# Side-chain replacements in a minibinder for a bacterial ABC-type quaternary amine transporter

The surface this binder covers mixes aromatic side chains and prolines with acidic and basic residues, spread over loops, helices and strands. It belongs to a bacterial ABC-type quaternary amine transporter. What should a 78-residue helical minibinder offer it?

Target sequence: MASIKFDNISFSYGDRQILKNFSLEVDDSQIMCLVGPSGCGKTTLIRCLLGFNKPSTGEIWIGDRCVFSQARRINIPPERRDVGVVFQDYAVWPHMTVLENVCYPMKKRRMPKTEVKQRAENALKQVRMSEYAGYLPSQLSGGQQQRVAIARALVSSDAVIVMDEPITNLDAKLREEMLIEIRQIQKNIGTTIFYITHDQEASLQLCDKMAIMNREGELCQLGADEDIILRPANRFVFEFIGVSNFFTLCKKGKDWCFSGNGKMVFDGKVPAQYEQAGTVDMGVRPNNITFDSASPLKAAVKRSVFLGSEYDYFVDFNGKEIRVQKNAFDANQAGTVEREGETVGLKFISPEFYPAVGKEENL

Starting binder sequence: MMMYEIIKRVLDRIESGKIKPDKSDRKVVEFAREVAKLVLKKAKNEDEVDEILEKEAKKINLNANELMQLLLFLADDR

Here is the predicted structure of the unmutated complex.
């Protein structure tokens, strides 16, 4: 298996710069999820790795093999980079059987016919598709077609598989099943996977490490999924990885008040580093807001939705609709299921604070 | 034009008989041949290559990247 290294990669489409000195290392035998909004440069980075796009600066390494270097004038052609690829939409060739799809990369590399068949059958066994070898893709479910695409990627490379949004168009149940399957296949084989998506929830189920890109194509945070969830590096990461509520607080005398209402005093601590600015943005997860009748911070329950394990409340607070979540078991056991039309008090637990950003689209 | 050069190599290999289709891939190789001819005739830059590949891929229920991968398999002369 091999690592992937991007070292100071820059790329532009004409005058529009997509990547600027982008660096990332995908560890050997791990799943790295690269996550960010659509159009942020994730696909461009993959195209640079695959050799479809030529960077203007930097180097790309697959293990100890340099496949691109501007300074060393190395640019290995795409067909020689030996990267397994799974693209969006379970991309299997509709005119070939399952077995023929998996054999095809090896047939074109002049491998012995018996070795081609043996490796293809082994790959199909690894993805639990052996009994479908004679089927056409039209006879398969979306999940089965994806397993074929994974098997084809496995025979294409002994080192690295890239997956570019491979499950985006699947329904929620099938998507969850496929994420579990990809993880199991990777654990069983120990392959290196570079997984590209805009779906942060999928990434949390799959990855060993997560890399978050912003809309500008910059790396915002890299780390274990737990660290990114529990300690987001900035407001963009906080909002990107989960449902969030944001408030602007303004200093009035000794108090911090919700913007637009000096009567609504925030009753927690604001970190001292924001005292000089006199404003701060506060982020809080829906499950870190509780209803407390003693709180002077009053809101109106507009809607509640039962989601099975959670109640999801939409409340009007300070003229803004916010989200509050309660565990359904705890709420029912305590007898505290609030109804539409009720006035409730809010308490904020473990909020996160970020510099106020008056020009952000989130404000 | 890197993808243009790869597509040119695919066409050269098909036309010279270095790519010998069988029952399983005859339609795929024929389609690749027609796509390559179209690209070489009409594309003046990589953006136009990408546009042509996107349009042609839809005819067989693929996207442009999937068609590119097929073309790469055909271009591999190892």
């Amino acid at each position: 298996m091999a690592s992937i290294k991007f070292d100071n990669i820059s790329f532009s489409y004409g005058d529009r710069q997509i990547l600027k000195n982008f660096s990332l290392e995908v560890d050997d035998s791990q799943i790295m999820c690269l996550v960010g909004p659509s159009g942020c440069g994730k696909t461009t980075l993959i195209r640079c790795l695959l050799g479809f796009n030529k960077p203007s600066t930097g180097e790309i390494w697959i293990g100890d093999r340099c496949v691109f270097s501007q300074a060393r004038r190395i640019n290995i052609p795409p067909e020689r980079r030996d990267v397994g690829v799974v693209f969006q939409d379970y991309a299997v060739w509709p005119h070939m059987t399952v077995l023929e799809n998996v054999c095809y990369p090896m047939k074109k590399r002049r491998m012995p016919k018996t070795e081609v068949k043996q490796r293809a059958e082994n790959a199909l066994k690894q993805v639990r598709m052996s009994e479908y070898a004679g089927y056409l893709p039209s006879q398969l479910s979306g999940g089965q077609q994806q397993r074929v695409a994974i098997a084809r990627a496995l025979v294409s490379s002994d080192a690295v598989i890239v997956m570019d949004e491979p499950i985006t168009n699947l329904d929620a149940k099938l998507r969850e099943e496929m994420l579990i399957e990809i993880r199991q296949i990777q654990k069983n084989i120990g392959t290196t996977i570079f997984y590209i998506t805009h779906d942060q929830e999928a990434s949390l189920q799959l990855c060993d490490k997560m890399a978050i890109m912003n809309r500008e194509g910059e790396l915002c945070q890299l780390g274990a999924d737990e660290d990114i969830i529990l300690r987001p590096a900035n407001r963009f990461v906080f909002e990107f990885i989960g449902v969030s509520n944001f408030f602007t607080l303004c200093k009035k005398g000794k108090d911090w008040c919700f913007s637009g209402n000096g009567k609504m005093v925030f009753d927690g601590k604001v970190p001292a580093q924001y005292e000089q600015a006199g404003t701060v943005d506060m982020g809080v997860r829906p499950n870190n807001i509780t209803f407390d009748s003693a709180s002077p911070l009053k809101a109106a329950v507009k809607r509640s939705v039962f989601l099975g394990s959670e109640y999801d409340y939409f409340v009007d607070f300070n003229g803004k609709e916010i989200r509050v979540q309660k565990n359904a078991f705890d709420a029912n056991q305590a007898g505290t299921v609030e109804r539409e039309g009720e006035t409730v008090g809010l308490k904020f637990i473990s909020p996160e604070f970020y510099p106020a950003v008056g020009k952000e689209e989130n404000l | 034009m890197m993808m243009y050069e790869i597509i040119k190599r695919v066409l050269d290999r098909i036309e010279s008989g270095k790519i010998k289709p069988d029952k399983s891939d005859r339609k795929v190789v024929e389609f690749a041949r027609e796509v390559a001819k179209l690209v070489l005739k009409k594309a003046k830059n990589e953006d136009e290559v990408d546009e042509i590949l996107e349009k042609e891929a839809k005819k067989i229920n693929l996207n442009a990247n999937e068609l590119m991968q097929l073309l790469l398999f055909l271009a591999d002369d190892r």

Every structure and outcome here is computed by a model, and none has been tested experimentally. Each design is compared with the parent, the best design so far, which changes only when a replacement is carried forward.

## F73Y

What happens when the binder's Phe73 gains a hydroxyl?

Prediction: F73Y leaves predicted binding about the same. Either ring on helix 4 rests against target Trp93, Tyr104 and Pro105, so the hydroxyl seems to add little.

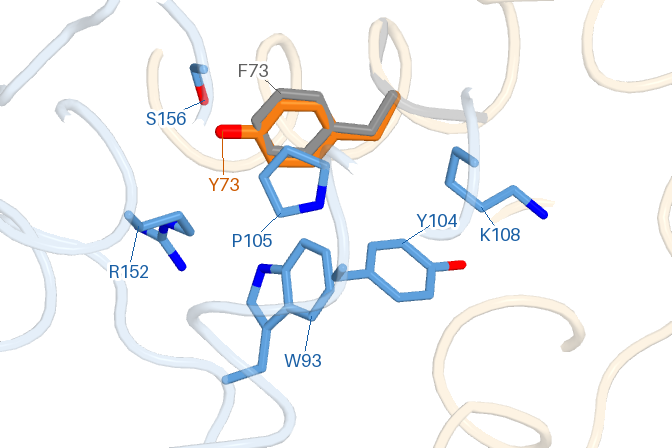
F73Y near target Trp93, Tyr104 and Pro105, with the old side chain gray, the new one orange and target residues blue. Each close-up shows one of several predicted models, with close polar atoms joined by dashes; a bond that most other predictions lack is treated as absent in the text.

## L70K

Can lysine stand in for Leu70 on the binder's helix 4?

Prediction: L70K is far less likely to bind, by the model. Leucine lies against target Trp93 and Tyr104, whereas the variant cannot be placed reliably. Burying a charge among these rings is probably costly.

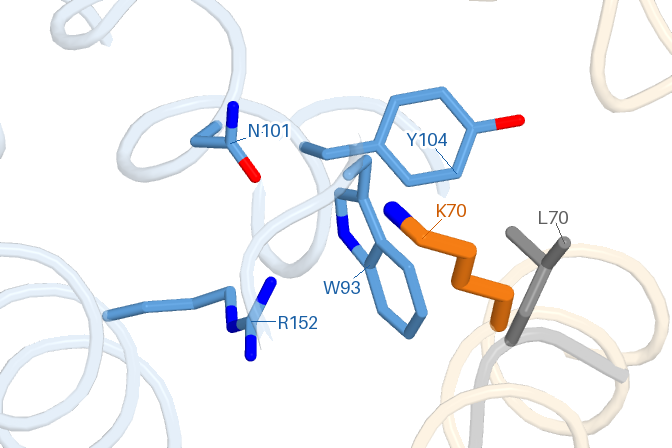
L70K laid onto the parent's pose, near target Trp93 and Tyr104.

## D76K

What if the charge of Asp76, in the binder's tail, is reversed?

Prediction: With D76K, predicted binding is weaker. Aspartate touches target Glu79, and the variant's position is uncertain. That contact does not explain the result, though nearby target arginines may repel lysine.

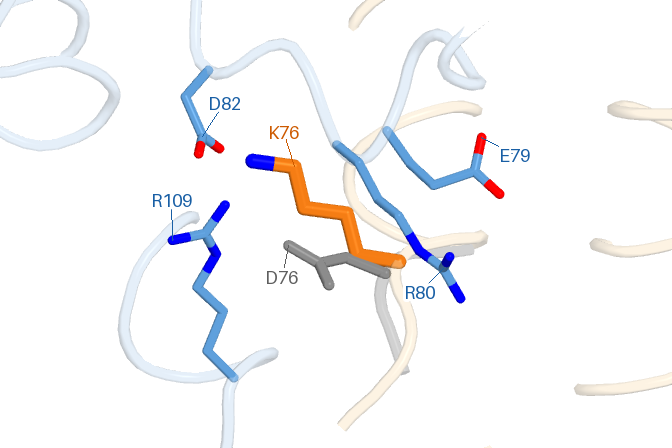
D76K near target Glu79, Arg80, Asp82 and Arg109.

## E66D

Does shortening Glu66 on the binder's helix 4 matter?

Prediction: E66D is about as likely to bind as the parent, by the model. Glutamate touches target Phe87 and Ala91; aspartate keeps only Ala91, adding a hydrogen bond to its backbone. Gains and losses here and elsewhere appear to cancel.

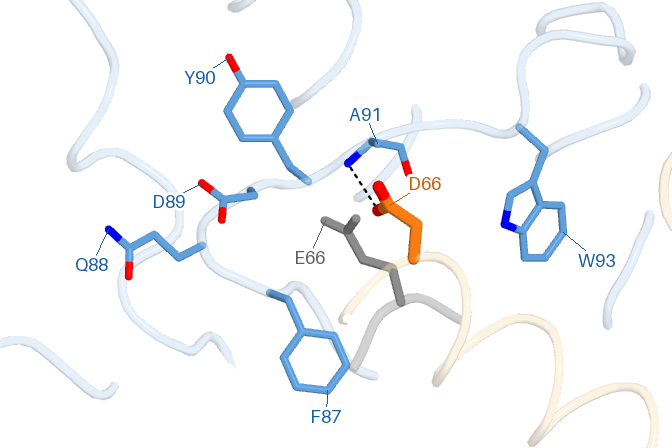
E66D near target Phe87 and Ala91.

## L72E

How does an acid fare in place of the binder's Leu72?

Prediction: L72E makes predicted binding much weaker. This helix 4 leucine meets target Phe52 and Pro78, and with glutamate no dependable arrangement emerges. Those nonpolar partners probably cannot repay the cost of stripping water from a charge.

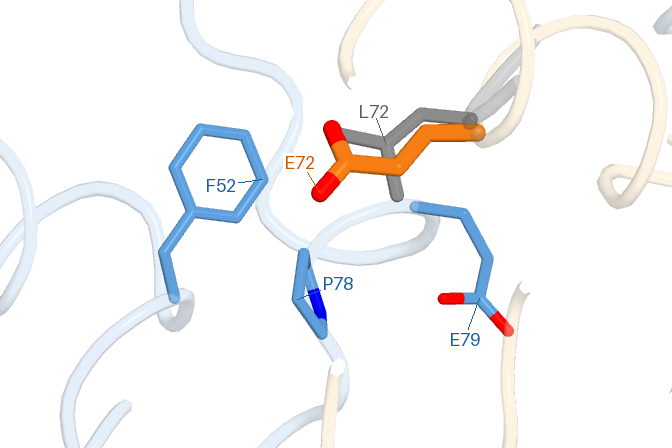
L72E laid onto the parent's pose, near target Phe52 and Pro78.

## N65H

What does histidine do in place of Asn65 on the binder's helix 4?

Prediction: Predicted binding holds roughly level with N65H. Asparagine's hydrogen bond to target Arg47 disappears while contact with target Phe87 remains, suggesting that the bond is dispensable.

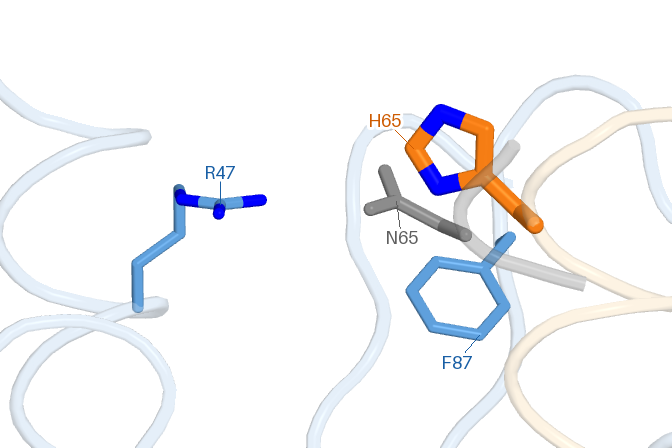
N65H near target Arg47 and Phe87.

## R78S

Could the binder end in a small serine instead of Arg78?

Prediction: By the model, R78S is less likely to bind. Although close to positive target residues Arg80 and Arg109, arginine forms a salt bridge with target Asp82 and a hydrogen bond to target Glu79's backbone. Serine cannot supply that bridge, which may explain why the variant lacks a settled placement.

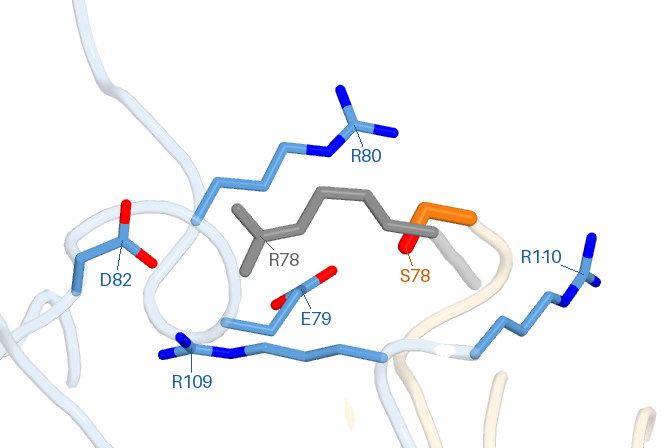
R78S near target Glu79, Arg80, Asp82 and Arg109.

## R78W

And what about a bulky tryptophan there?

Prediction: R78W gives much weaker predicted binding. The model finds no trustworthy pose. Since neither a small nor a large neutral residue substitutes for arginine, its pairing with target Asp82 plausibly matters more than bulk.

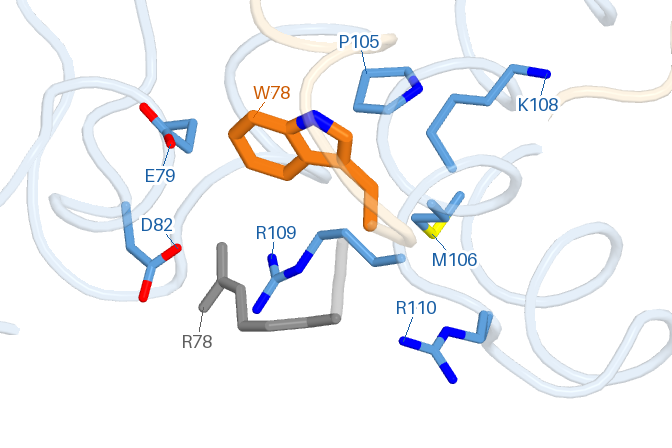
R78W laid onto the parent's pose, near target Asp82 and Arg109.

## E66A

What follows from trimming the binder's Glu66 to alanine?

Prediction: E66A is more likely to bind, by the model, and is carried forward. Alanine gives up target Phe87 but keeps Ala91, and its backbone hydrogen-bonds to target Trp93. Binder Asn63 also reaches target Asp89, although links to target Arg47 are lost. A small, uncharged residue may let helix 4 settle against this target loop.

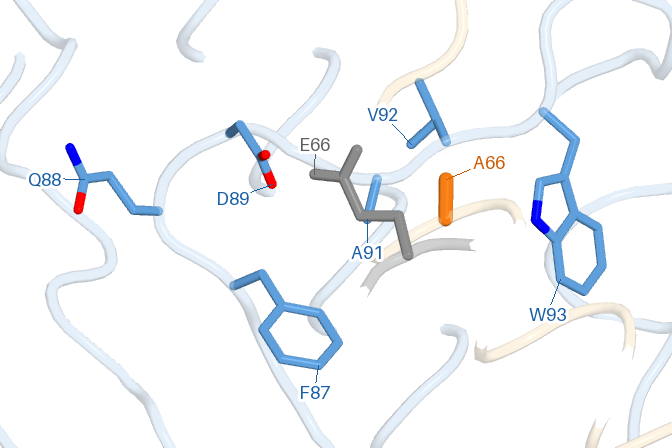
E66A near target Phe87, Ala91 and Trp93.

## D25E

Does lengthening Asp25 on the binder's helix 2 change anything?

Prediction: D25E leaves predicted binding essentially unchanged. Both acids touch and hydrogen-bond to target Tyr104 and form a salt bridge with target Lys108, so either length seems to fit.

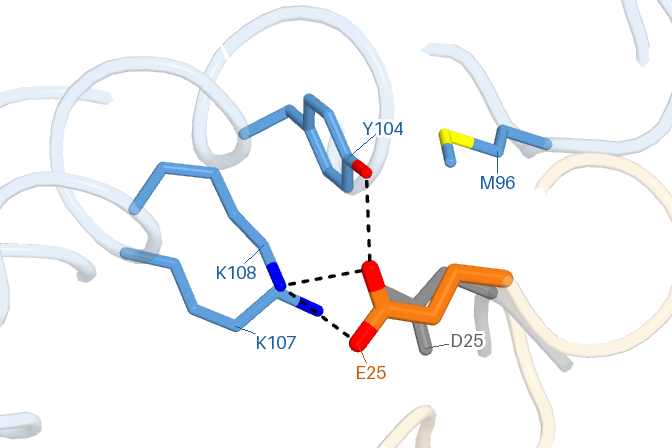
D25E near target Tyr104 and Lys108.

## A66L

What if the binder's Ala66 grows into leucine?

Prediction: Predicted binding is weaker with A66L. Leucine touches target Val92 and Trp93, but loses alanine's contact with target Ala91 and the backbone hydrogen bond to Trp93. Its bulk probably disturbs the fit.

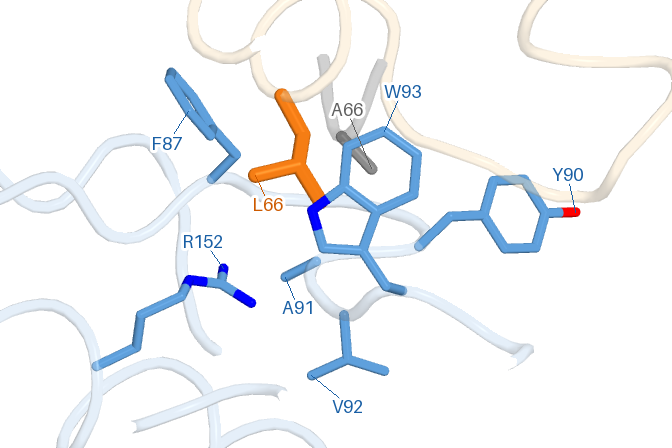
A66L near target Ala91, Val92 and Trp93.

## D25N

How does a neutral amide compare with the binder's Asp25?

Prediction: D25N is less likely to bind, by the model. The links to target Tyr104 and Lys108 vanish, leaving asparagine without a consistent partner, and binder Asp22 loses its bridge to target Lys107. Since glutamate is tolerated, negative charge appears to be what counts.

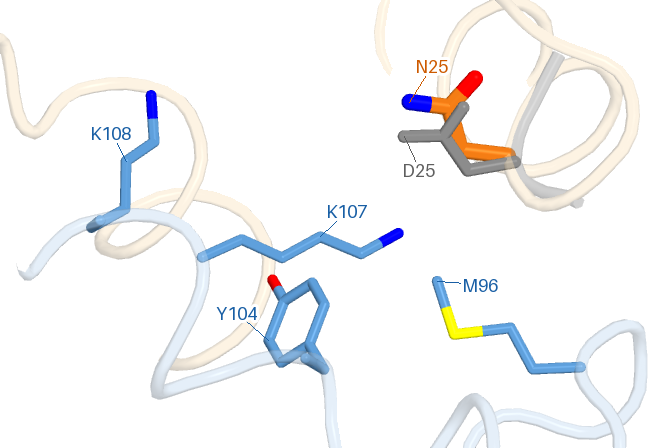
D25N near target Tyr104, Lys107 and Lys108.

## D76K with Ala66

What does reversing the binder's Asp76 do now that the parent carries Ala66?

Prediction: D76K again weakens predicted binding. Lysine still touches target Glu79 but trades a salt bridge with target Arg109 for one with Asp82. Binder Arg78 loses its own bridge to that aspartate, suggesting competition for one partner.

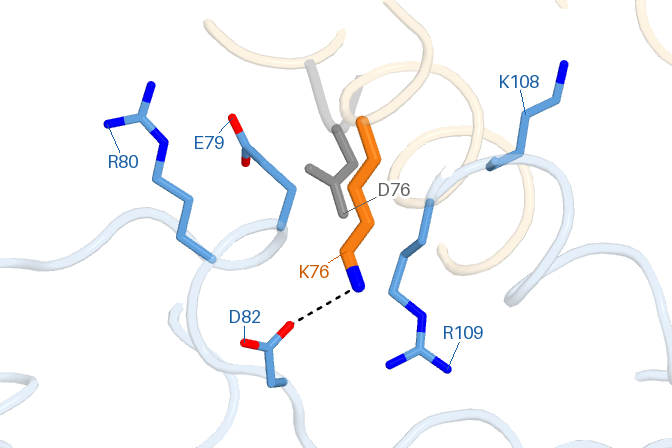
D76K near target Glu79, Asp82 and Arg109.

## L72Y

Can an aromatic ring take the place of the binder's Leu72?

Prediction: By the model, L72Y is about equally likely to bind. Tyrosine keeps target Phe52 and Pro78 while losing Glu79. Set beside L72E, this suggests that the site needs nonpolar surface but accepts different shapes.

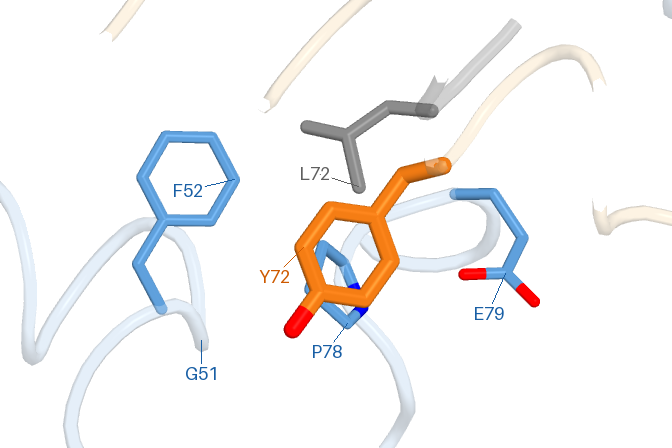
L72Y near target Phe52, Pro78 and Glu79.

## A75L

What if Ala75 on the binder's helix 4 grows into leucine?

Prediction: With A75L, predicted binding is stronger, and this design becomes the parent. Both residues touch target Glu79, so the local contact offers no clear explanation. Elsewhere, binder Ile6 gains target Phe52 and binder Ser24 and Lys27 gain target His95, while other contacts lapse. The binder may be seated a little differently.

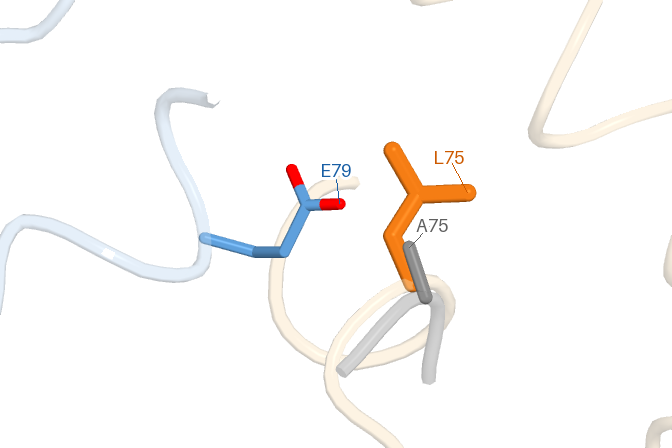
A75L near target Glu79.

## L62G

What happens when Leu62, in the binder loop before helix 4, becomes glycine?

Prediction: L62G is far more likely to bind, by the model, and is carried forward. Leucine rests on target Ala91, whereas glycine only grazes it and target Asp89. Binder Ile60 now meets Ala91, binder Phe31 reaches target Trp93, and binder Asp25 regains its hydrogen bond to target Tyr104. Glycine's small size or backbone freedom may let these residues fit more closely.

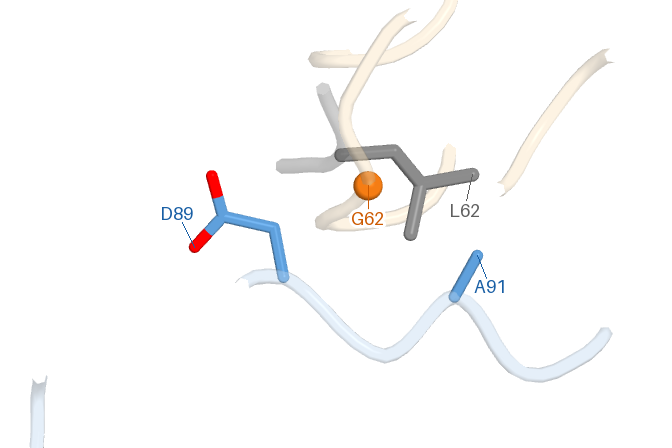
L62G near target Asp89 and Ala91.

## E66A, A75L and L62G together

The best design overall carries these three replacements, and its predicted binding is much stronger than the starting binder's, with a confidently modelled interface.

Final binder sequence: MMMYEIIKRVLDRIESGKIKPDKSDRKVVEFAREVAKLVLKKAKNEDEVDEILEKEAKKINGNANALMQLLLFLLDDR

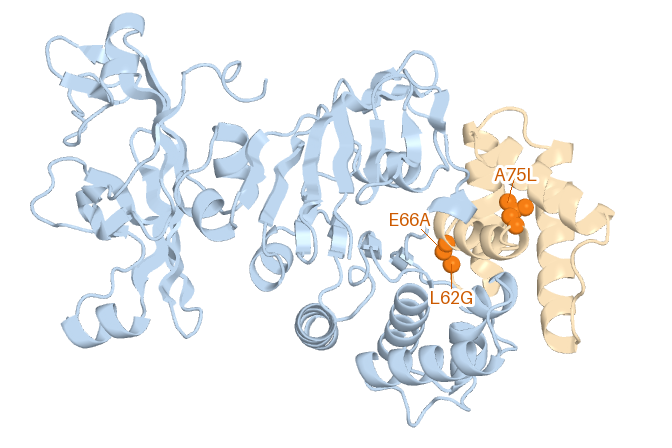
The whole final complex, with the target pale blue, the binder pale orange and the changes E66A, A75L and L62G as orange spheres.

So what does this target want? The predictions favor a nonpolar face on binder helix 4: Leu70 against target Trp93, leucine or tyrosine at 72 against target Phe52 and Pro78, and an aromatic ring at 73 against target Tyr104 and Pro105. Around that face they favor paired charges, with an acid at binder position 25 for target Lys108, binder Asp76 for target Arg80 and Arg109, and binder Arg78 for target Asp82.

They also favor leucine at binder position 75, and small residues, Gly62 and Ala66, facing the target loop around Ala91. In the binder, they argue against charge at 70 or 72, a bulky leucine at 66, lysine at 76, and neutralizing 25 or 78.